# A minibinder against a Phenylobacterium response regulator

Target sequence: MLTTRLADKARPSPDTPAGAGPPTRPAEADDPHAGLEELKVMIVDDEFLAAWHLQALLEDMGVVHSELAHDGPSALATARRFQPDLVLMDMNLGAASFDGAETARRLLAERPLRLIFITAYGDPGTLDLIHTAAPDADVLIKPANPARLRDLVVGGRRH

Starting 65-residue binder: MYKFDKEKMIKEAKALIKYQRIYIYPEPTWENIEKFLRRAFKRNKVSKKNQKKILAVIREVFDAQ

Structure prediction before any mutation:
Amino acid sequence: MLTTRLADKARPSPDTPAGAGPPTRPAEADDPHAGLEELKVMIVDDEFLAAWHLQALLEDMGVVHSELAHDGPSALATARRFQPDLVLMDMNLGAASFDGAETARRLLAERPLRLIFITAYGDPGTLDLIHTAAPDADVLIKPANPARLRDLVVGGRRH
Amino acid sequence: MYKFDKEKMIKEAKALIKYQRIYIYPEPTWENIEKFLRRAFKRNKVSKKNQKKILAVIREVFDAQ
Repeated sequence: MLTTRLADKARPSPDTPAGAGPPTRPAEADDPHAGLEELKVMIVDDEFLAAWHLQALLEDMGVVHSELAHDGPSALATARRFQPDLVLMDMNLGAASFDGAETARRLLAERPLRLIFITAYGDPGTLDLIHTAAPDADVLIKPANPARLRDLVVGGRRH
Repeated sequence: MYKFDKEKMIKEAKALIKYQRIYIYPEPTWENIEKFLRRAFKRNKVSKKNQKKILAVIREVFDAQ
């Protein structure tokens, strides 16, 4: 099969200017495109308009690499192929799927990644399920404020 | 996999338009919504058949607001 030498790297983005030279300042704080073109984001949501809206928000921030998954099983399969750095996770993934907390637990058992949950429910029970499965996850309450999402996406880049 | 479900699409369209009004445009025009959708169609390689179905439903919801 084609080894995909040109495309087997999920992050061959030439958007970072080659002639920009070494940065003399912290890039992650002041440049909305600093390093985001390398970031691989998976969105897990069974509602495709919501997922597309999140993709548009990520694109406006300078994220180039995103993938969608519509339920828990497809998120696991996509993650193995795409190897995301960051997952935006909906809690409710439909009746035929395990939920977002269980999906997160299984993803983290296979590889390290960051999680931002986007949920309609901020009650202590829901937060408890999230943090049991993903202790370091961030949580946004729907409807997700675009500025808050941006802060979480950009802020997580420091590590 | 992508199974078109009009009732689910109506619910999603209402949520999308509400989000647009809260955060993006106080009075979104159809052109604003259509531009968003067409960019999403290209990004996600949506078939022309499904594009037509999605646009028709979302236009119907938009017009009924």

The site centred on a target helix bearing Phe48, Leu49, Trp52 and His53, with acidic residues at both ends and the Pro143–Pro146 segment alongside. The binder's first helix reached from target Asp46 to that segment, while its second and third gathered around target Trp52. All structures and binding effects described here were computed, and none was measured.

Each trial made two swaps in the current lead, initially the starting binder.

## Trial 1

The Leu16 to Arg, Tyr19 to His variant looked like a worse binder than the current lead in the predictions. Arg16 hydrogen-bonded to target His53, against which leucine had packed. His19, however, gave up all of tyrosine's contacts with target His53, Pro143, Ala144 and Pro146, perhaps because its smaller ring could not span them.

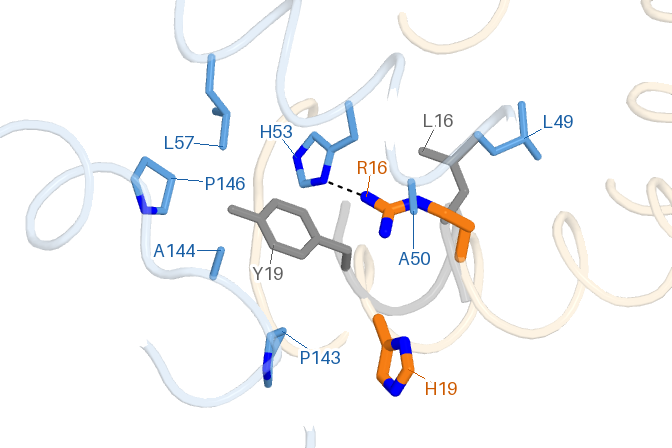
Leu16 to Arg and Tyr19 to His near target Leu49, His53 and Pro143, with old side chains gray, new ones orange and target residues blue. Dashes in these pictures mark polar contacts in a single prediction; the text counts only contacts that most of the models share.

## Trial 2

With Gln20 to Thr and Ala40 to Val, the complex was predicted to be about as stable as before. Thr20 dropped a hydrogen bond to target His53, suggesting that this bond mattered little, and Val40 rested on target Trp52 as alanine had. Neither swap was kept.

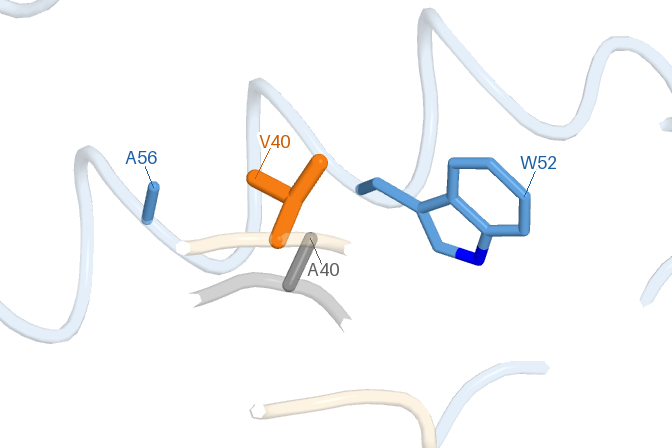
Ala40 to Val beside target Trp52 and Ala56.

## Trial 3

Glu12 to Phe with Tyr23 to Gln was strongly detrimental to predicted binding. Glu12 had hydrogen-bonded to the backbone of target Phe48 and Leu49 at the start of their helix. Phenylalanine packed nearby but had no polar group to do this. Gln23 lost the tyrosine's hold on target Pro143–Pro146.

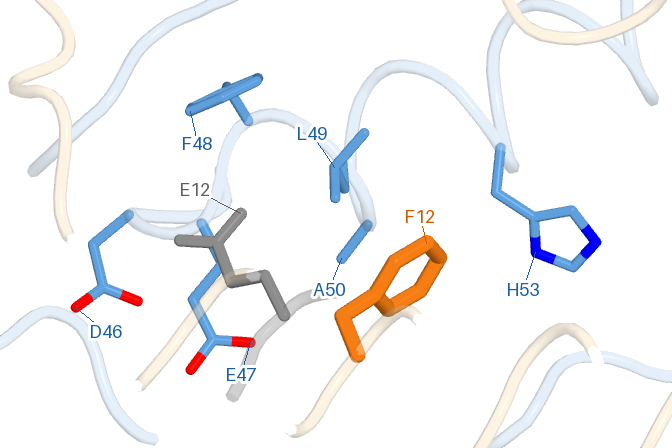
Glu12 to Phe near target Glu47, Phe48, Leu49 and His53.

## Trial 4

In the model, the Tyr19 to Ser, Phe36 to Ala variant engaged the target far less strongly than the current lead. Phe36 had covered target Trp52, His53 and Ala56. Neither small replacement made steady contact, and the binder shifted, probably for want of the two rings' broad surfaces.

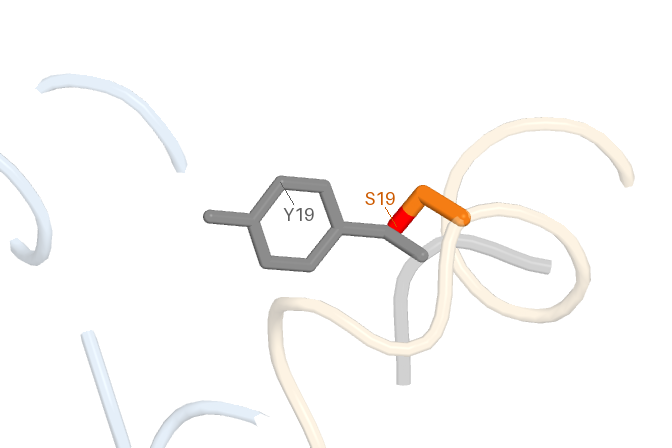
Tyr19 to Ser, with the old binder overlaid on the new pose and no target residue near enough to draw.

## Trial 5

Introduced into the current lead, Glu12 to Leu and Phe36 to Val greatly loosened predicted binding. Leu12 still touched target Glu47 and Leu49 but could not form the backbone hydrogen bonds. Val36 made no lasting contact, so hydrophobic character alone seemed insufficient there.

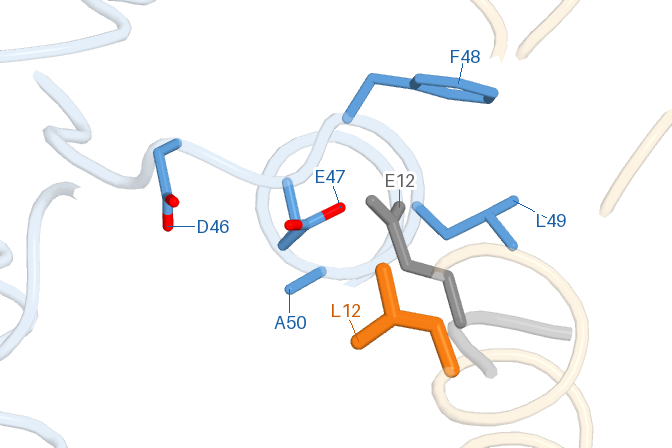
Glu12 to Leu beside target Glu47, Phe48 and Leu49.

## Trial 6

For Lys8 to Asn with Phe36 to Tyr, the prediction was that binding deteriorated. Asn8 lost lysine's hydrogen bond to the backbone of target Asp46. Tyr36 stayed against target His53 and Ala56 but left Trp52, hinting that even an added hydroxyl disturbed the fit.

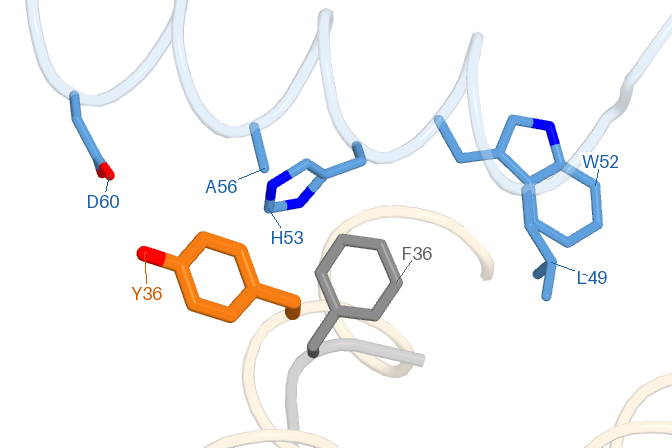
Phe36 to Tyr near target Trp52, His53 and Ala56.

## Trial 7

The Tyr23 to Phe, Ala40 to Arg variant was predicted to bind better, and it became the current lead. Phe23 gave up a backbone hydrogen bond to target Pro143 but kept the packing along Pro143–Pro146. Where alanine had touched only target Trp52, Arg40 also packed on Ala56, hydrogen-bonded to Gln55 and formed a salt bridge with Glu59. Binder Arg43 gained hydrogen bonds to target Ser66. Arginine's long stem and charged tip plausibly suited this aromatic surface with its acidic rim, though neither swap was tested alone.

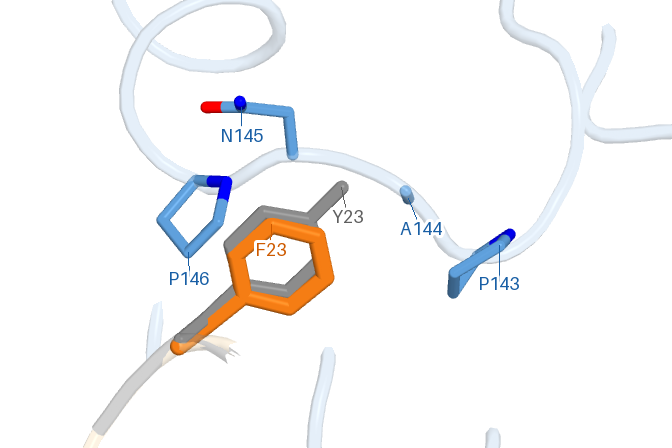
Tyr23 to Phe against target Pro143, Ala144, Asn145 and Pro146.

## Trial 8

With Glu12 to Gln and Lys35 to Arg, the complex was expected to be more stable, and both swaps entered the current lead. Gln12 kept both backbone hydrogen bonds and added packing on target Phe48. Removing a negative charge near target Asp46 and Glu47 may have helped. Binder Tyr2 also gained contacts with target Asp45, Asp46 and Leu68. Neither residue at binder position 35 steadily touched the target, although an indirect effect remained possible.

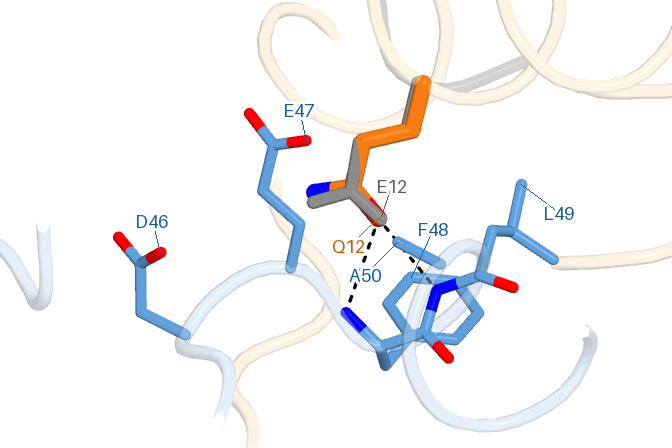
Glu12 to Gln near target Asp46, Glu47, Phe48 and Leu49.

## Trial 9

Arg40 to Gln with Ile54 to Leu was detrimental to computed binding. Gln40 still reached target Trp52 and Gln55 but lost Ala56 and the Glu59 salt bridge. Binder Arg39 took up both lost partners, and Leu54 added target Trp52 to its Phe48 contact, apparently without making up the difference.

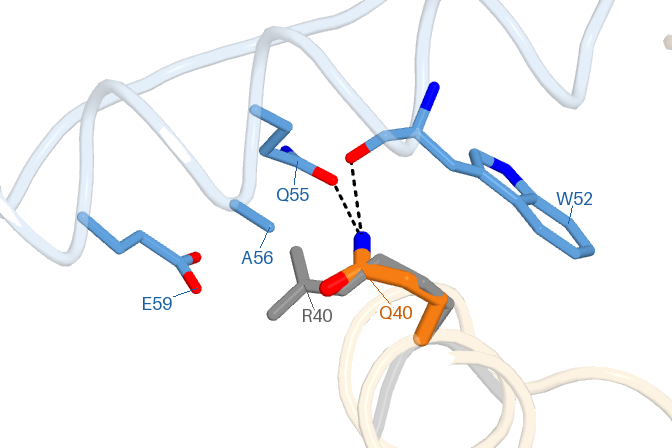
Arg40 to Gln beside target Trp52, Gln55, Ala56 and Glu59.

## Trial 10

The Gln12 to Asn, Ile54 to Tyr variant was predicted to engage the target far less strongly than the current lead. Asn12 hydrogen-bonded to target Glu47 instead of the Phe48 and Leu49 backbone, probably being one carbon too short. Tyr54 touched target Phe48 and Trp52, though its bulk may have been a burden.

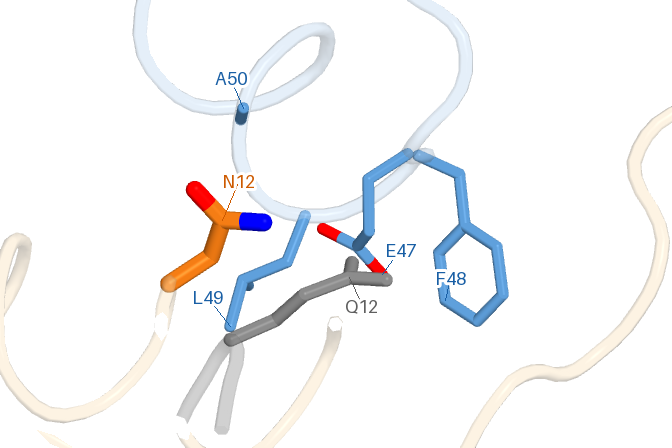
Gln12 to Asn near target Glu47, Phe48 and Leu49.

## Trial 11

Built into the current lead, Phe41 to Leu and Arg43 to Glu sharply weakened modelled binding. Leu41 stayed against target Trp52. Glu43 lost the hydrogen bonds to target Ser66 and replaced a salt bridge to Glu59 with a like charge, a probable source of repulsion.

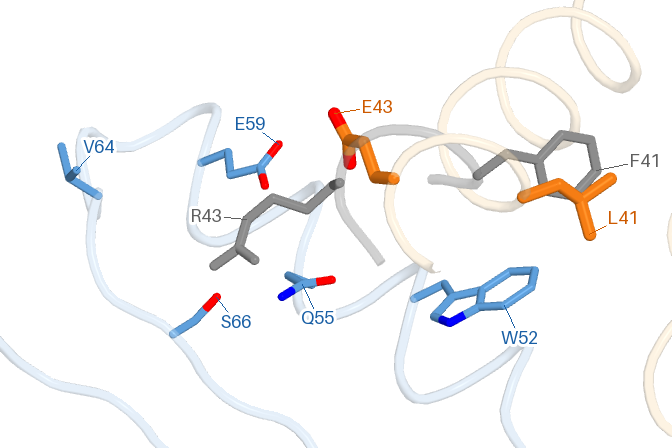
Phe41 to Leu and Arg43 to Glu near target Trp52, Glu59 and Ser66.

## Trial 12

For Phe23 to Tyr with Arg40 to Ala, predicted binding declined. These swaps undid trial 7. Tyr23 recovered its hydrogen bond to the backbone of target Pro143, but Ala40 touched only target Trp52. The restored bond seemed not to repay the loss of arginine's reach.

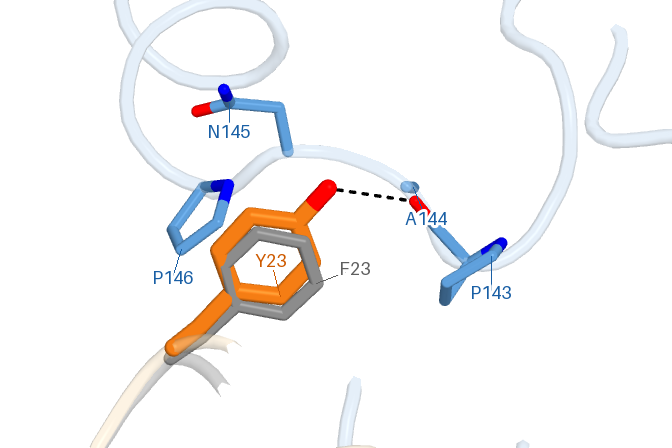
Phe23 to Tyr against target Pro143–Pro146.

## Trial 13

The Tyr2 to Asp, Arg43 to Ala variant looked like a far worse binder in the predictions. Tyr2 had hydrogen-bonded to the backbone of target Asp45 and lain against Asp46, Phe48, Leu68 and His70. Aspartate, presumably ill suited to that partly acidic patch, kept none of this. Ala43 lost target Glu59 and Ser66, and the binder shifted.

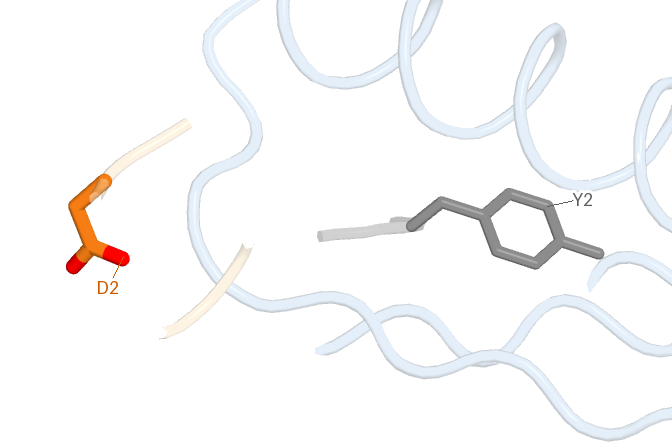
Tyr2 to Asp, with the old binder superimposed on the new pose and no target residue within drawing range.

## Trial 14

With Phe41 to Tyr and Asn44 to Gln, the computed complex was much less stable. Both new residues packed on target Trp52, and Gln44 kept the hydrogen bond to target Gln55, so the local contacts did not explain the result. The binder did shift, losing contacts with target Glu47 and Phe48.

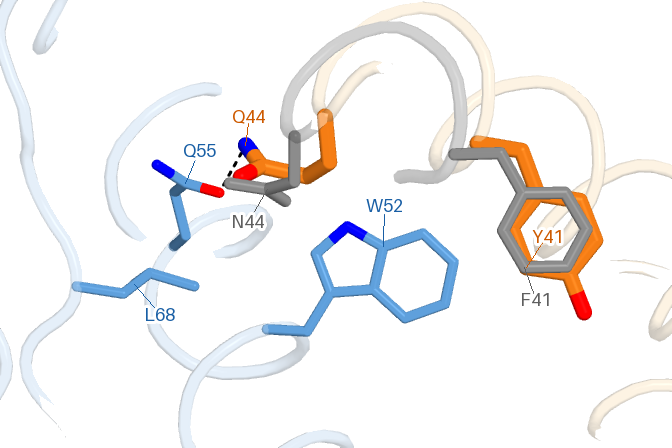
Phe41 to Tyr and Asn44 to Gln near target Trp52 and Gln55.

## Trial 15

Phe4 to Tyr with Tyr19 to Arg was severely detrimental to predicted binding. Tyr4 left target Phe48, Arg19 found no steady partner, and the binder adopted a different pose. Length apparently could not substitute for the tyrosine ring at position 19.

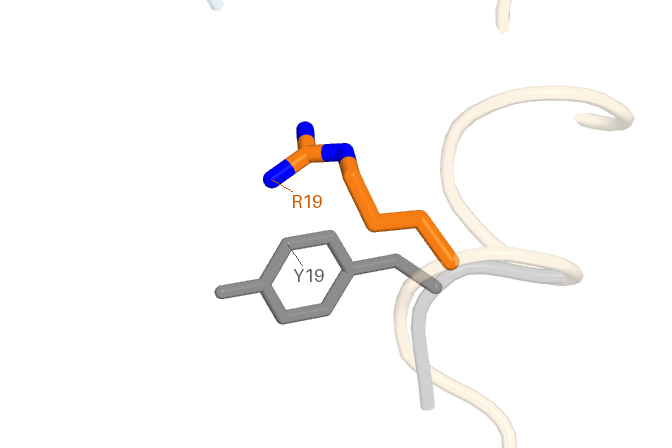
Tyr19 to Arg, with the old binder laid over the new pose and no target residue close enough to show.

## Trial 16

The Arg40 to Phe, Asn44 to Lys variant was modelled as binding far less strongly than the current lead. Both original residues had hydrogen-bonded to target Gln55, and phenylalanine had no charge to offer Glu59. The variant could not be placed reliably, so its contacts offered no explanation.

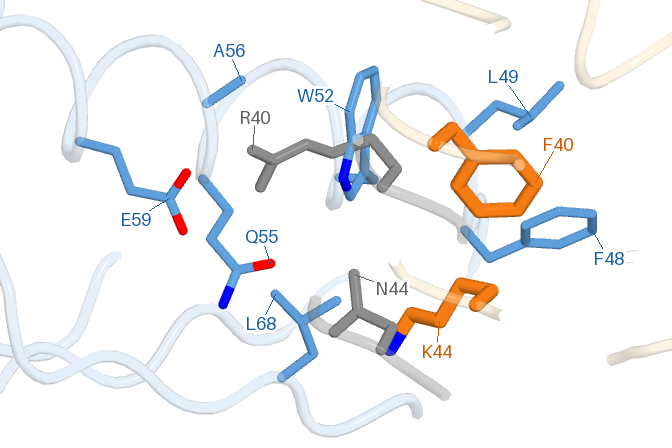
Arg40 to Phe and Asn44 to Lys near target Trp52, Gln55 and Glu59.

## Trial 17

Made in the current lead, Leu37 to Lys and Arg40 to Met greatly loosened predicted binding. Lys37 left target Trp52 for Leu49, bringing a charge to a hydrophobic surface. Met40 reproduced arginine's packing on target Trp52 and Ala56 without its bonds to Gln55 and Glu59, suggesting that the stem alone was not enough.

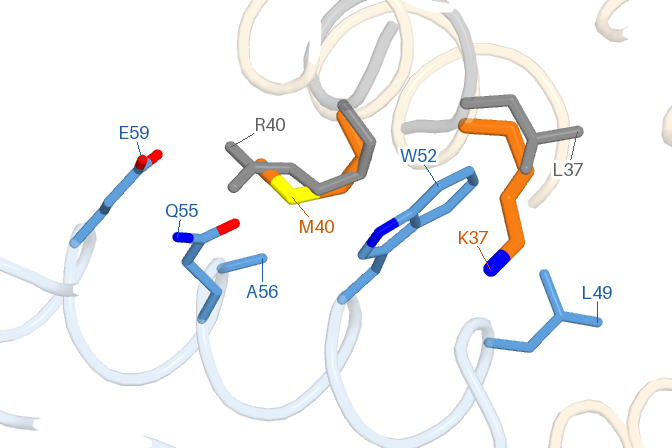
Leu37 to Lys and Arg40 to Met near target Leu49, Trp52 and Glu59.

## Trial 18

For Leu37 to Val with Ile58 to Arg, computed binding deteriorated sharply. The shorter Val37 only grazed target Trp52, and the charged Arg58 scarcely met target Leu49. Both swaps probably thinned the hydrophobic cover over the target helix.

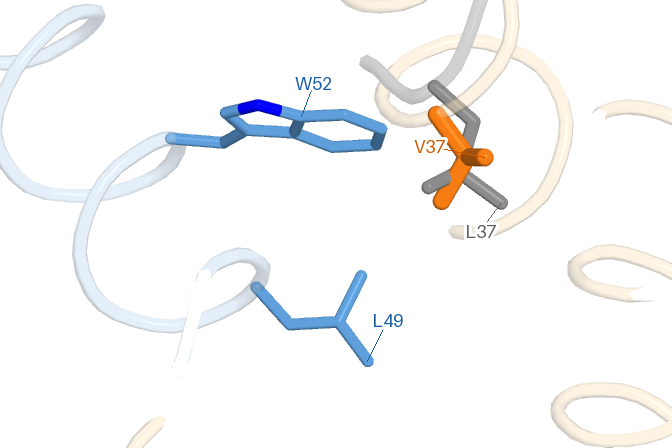
Leu37 to Val beside target Leu49 and Trp52.

## Trial 19

The Tyr2 to Arg, Tyr19 to Ser variant was predicted to be a far worse binder than the current lead. Arg2 retained only target His70, despite the acidic residues nearby, and Ser19 again made no steady contact. Both sites seemed to favor a broad ring.

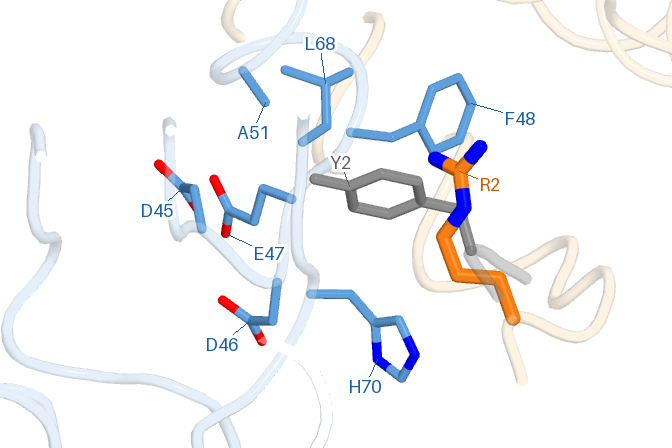
Tyr2 to Arg near target Asp45, Asp46, Phe48, Leu68 and His70.

## The final design and what the target wants

The best design came from trial 8 and carried Glu12 to Gln, Tyr23 to Phe, Lys35 to Arg and Ala40 to Arg. It was predicted to bind far better than the starting binder, through a confidently modelled interface.

Final sequence: MYKFDKEKMIKQAKALIKYQRIFIYPEPTWENIERFLRRRFKRNKVSKKNQKKILAVIREVFDAQ

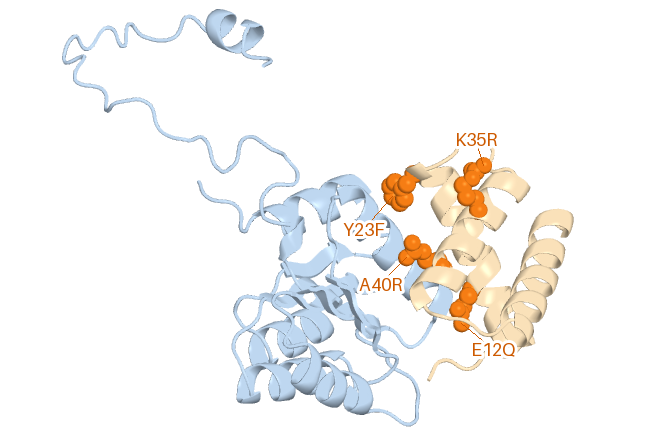
The whole final complex, with the target pale blue, the binder pale orange and side chains that differ from the start as orange spheres.

Because swaps came in pairs, each position's role is an inference. The predictions favor aromatic rings at four binder positions: Tyr2 over target Phe48, Leu68 and His70, Tyr19 between target His53 and the Pro143–Pro146 segment, Phe23 along that segment, and Phe36 across target Trp52, His53 and Ala56. They also favor keeping binder Phe4, Leu37, Phe41, Ile54 and Ile58 as hydrophobic cover for target Phe48, Leu49 and Trp52.

Among polar residues, they favor glutamine at binder position 12, neutral and long enough to hydrogen-bond to the backbone of target Phe48 and Leu49. Arginines at binder positions 40 and 43 suit target Glu59 while reaching Gln55 and Ser66, respectively.

The predictions weigh against shrinking the rings, adding charge to the hydrophobic cover, placing a short or nonpolar side chain at binder position 12, and facing target Glu59 with another acid.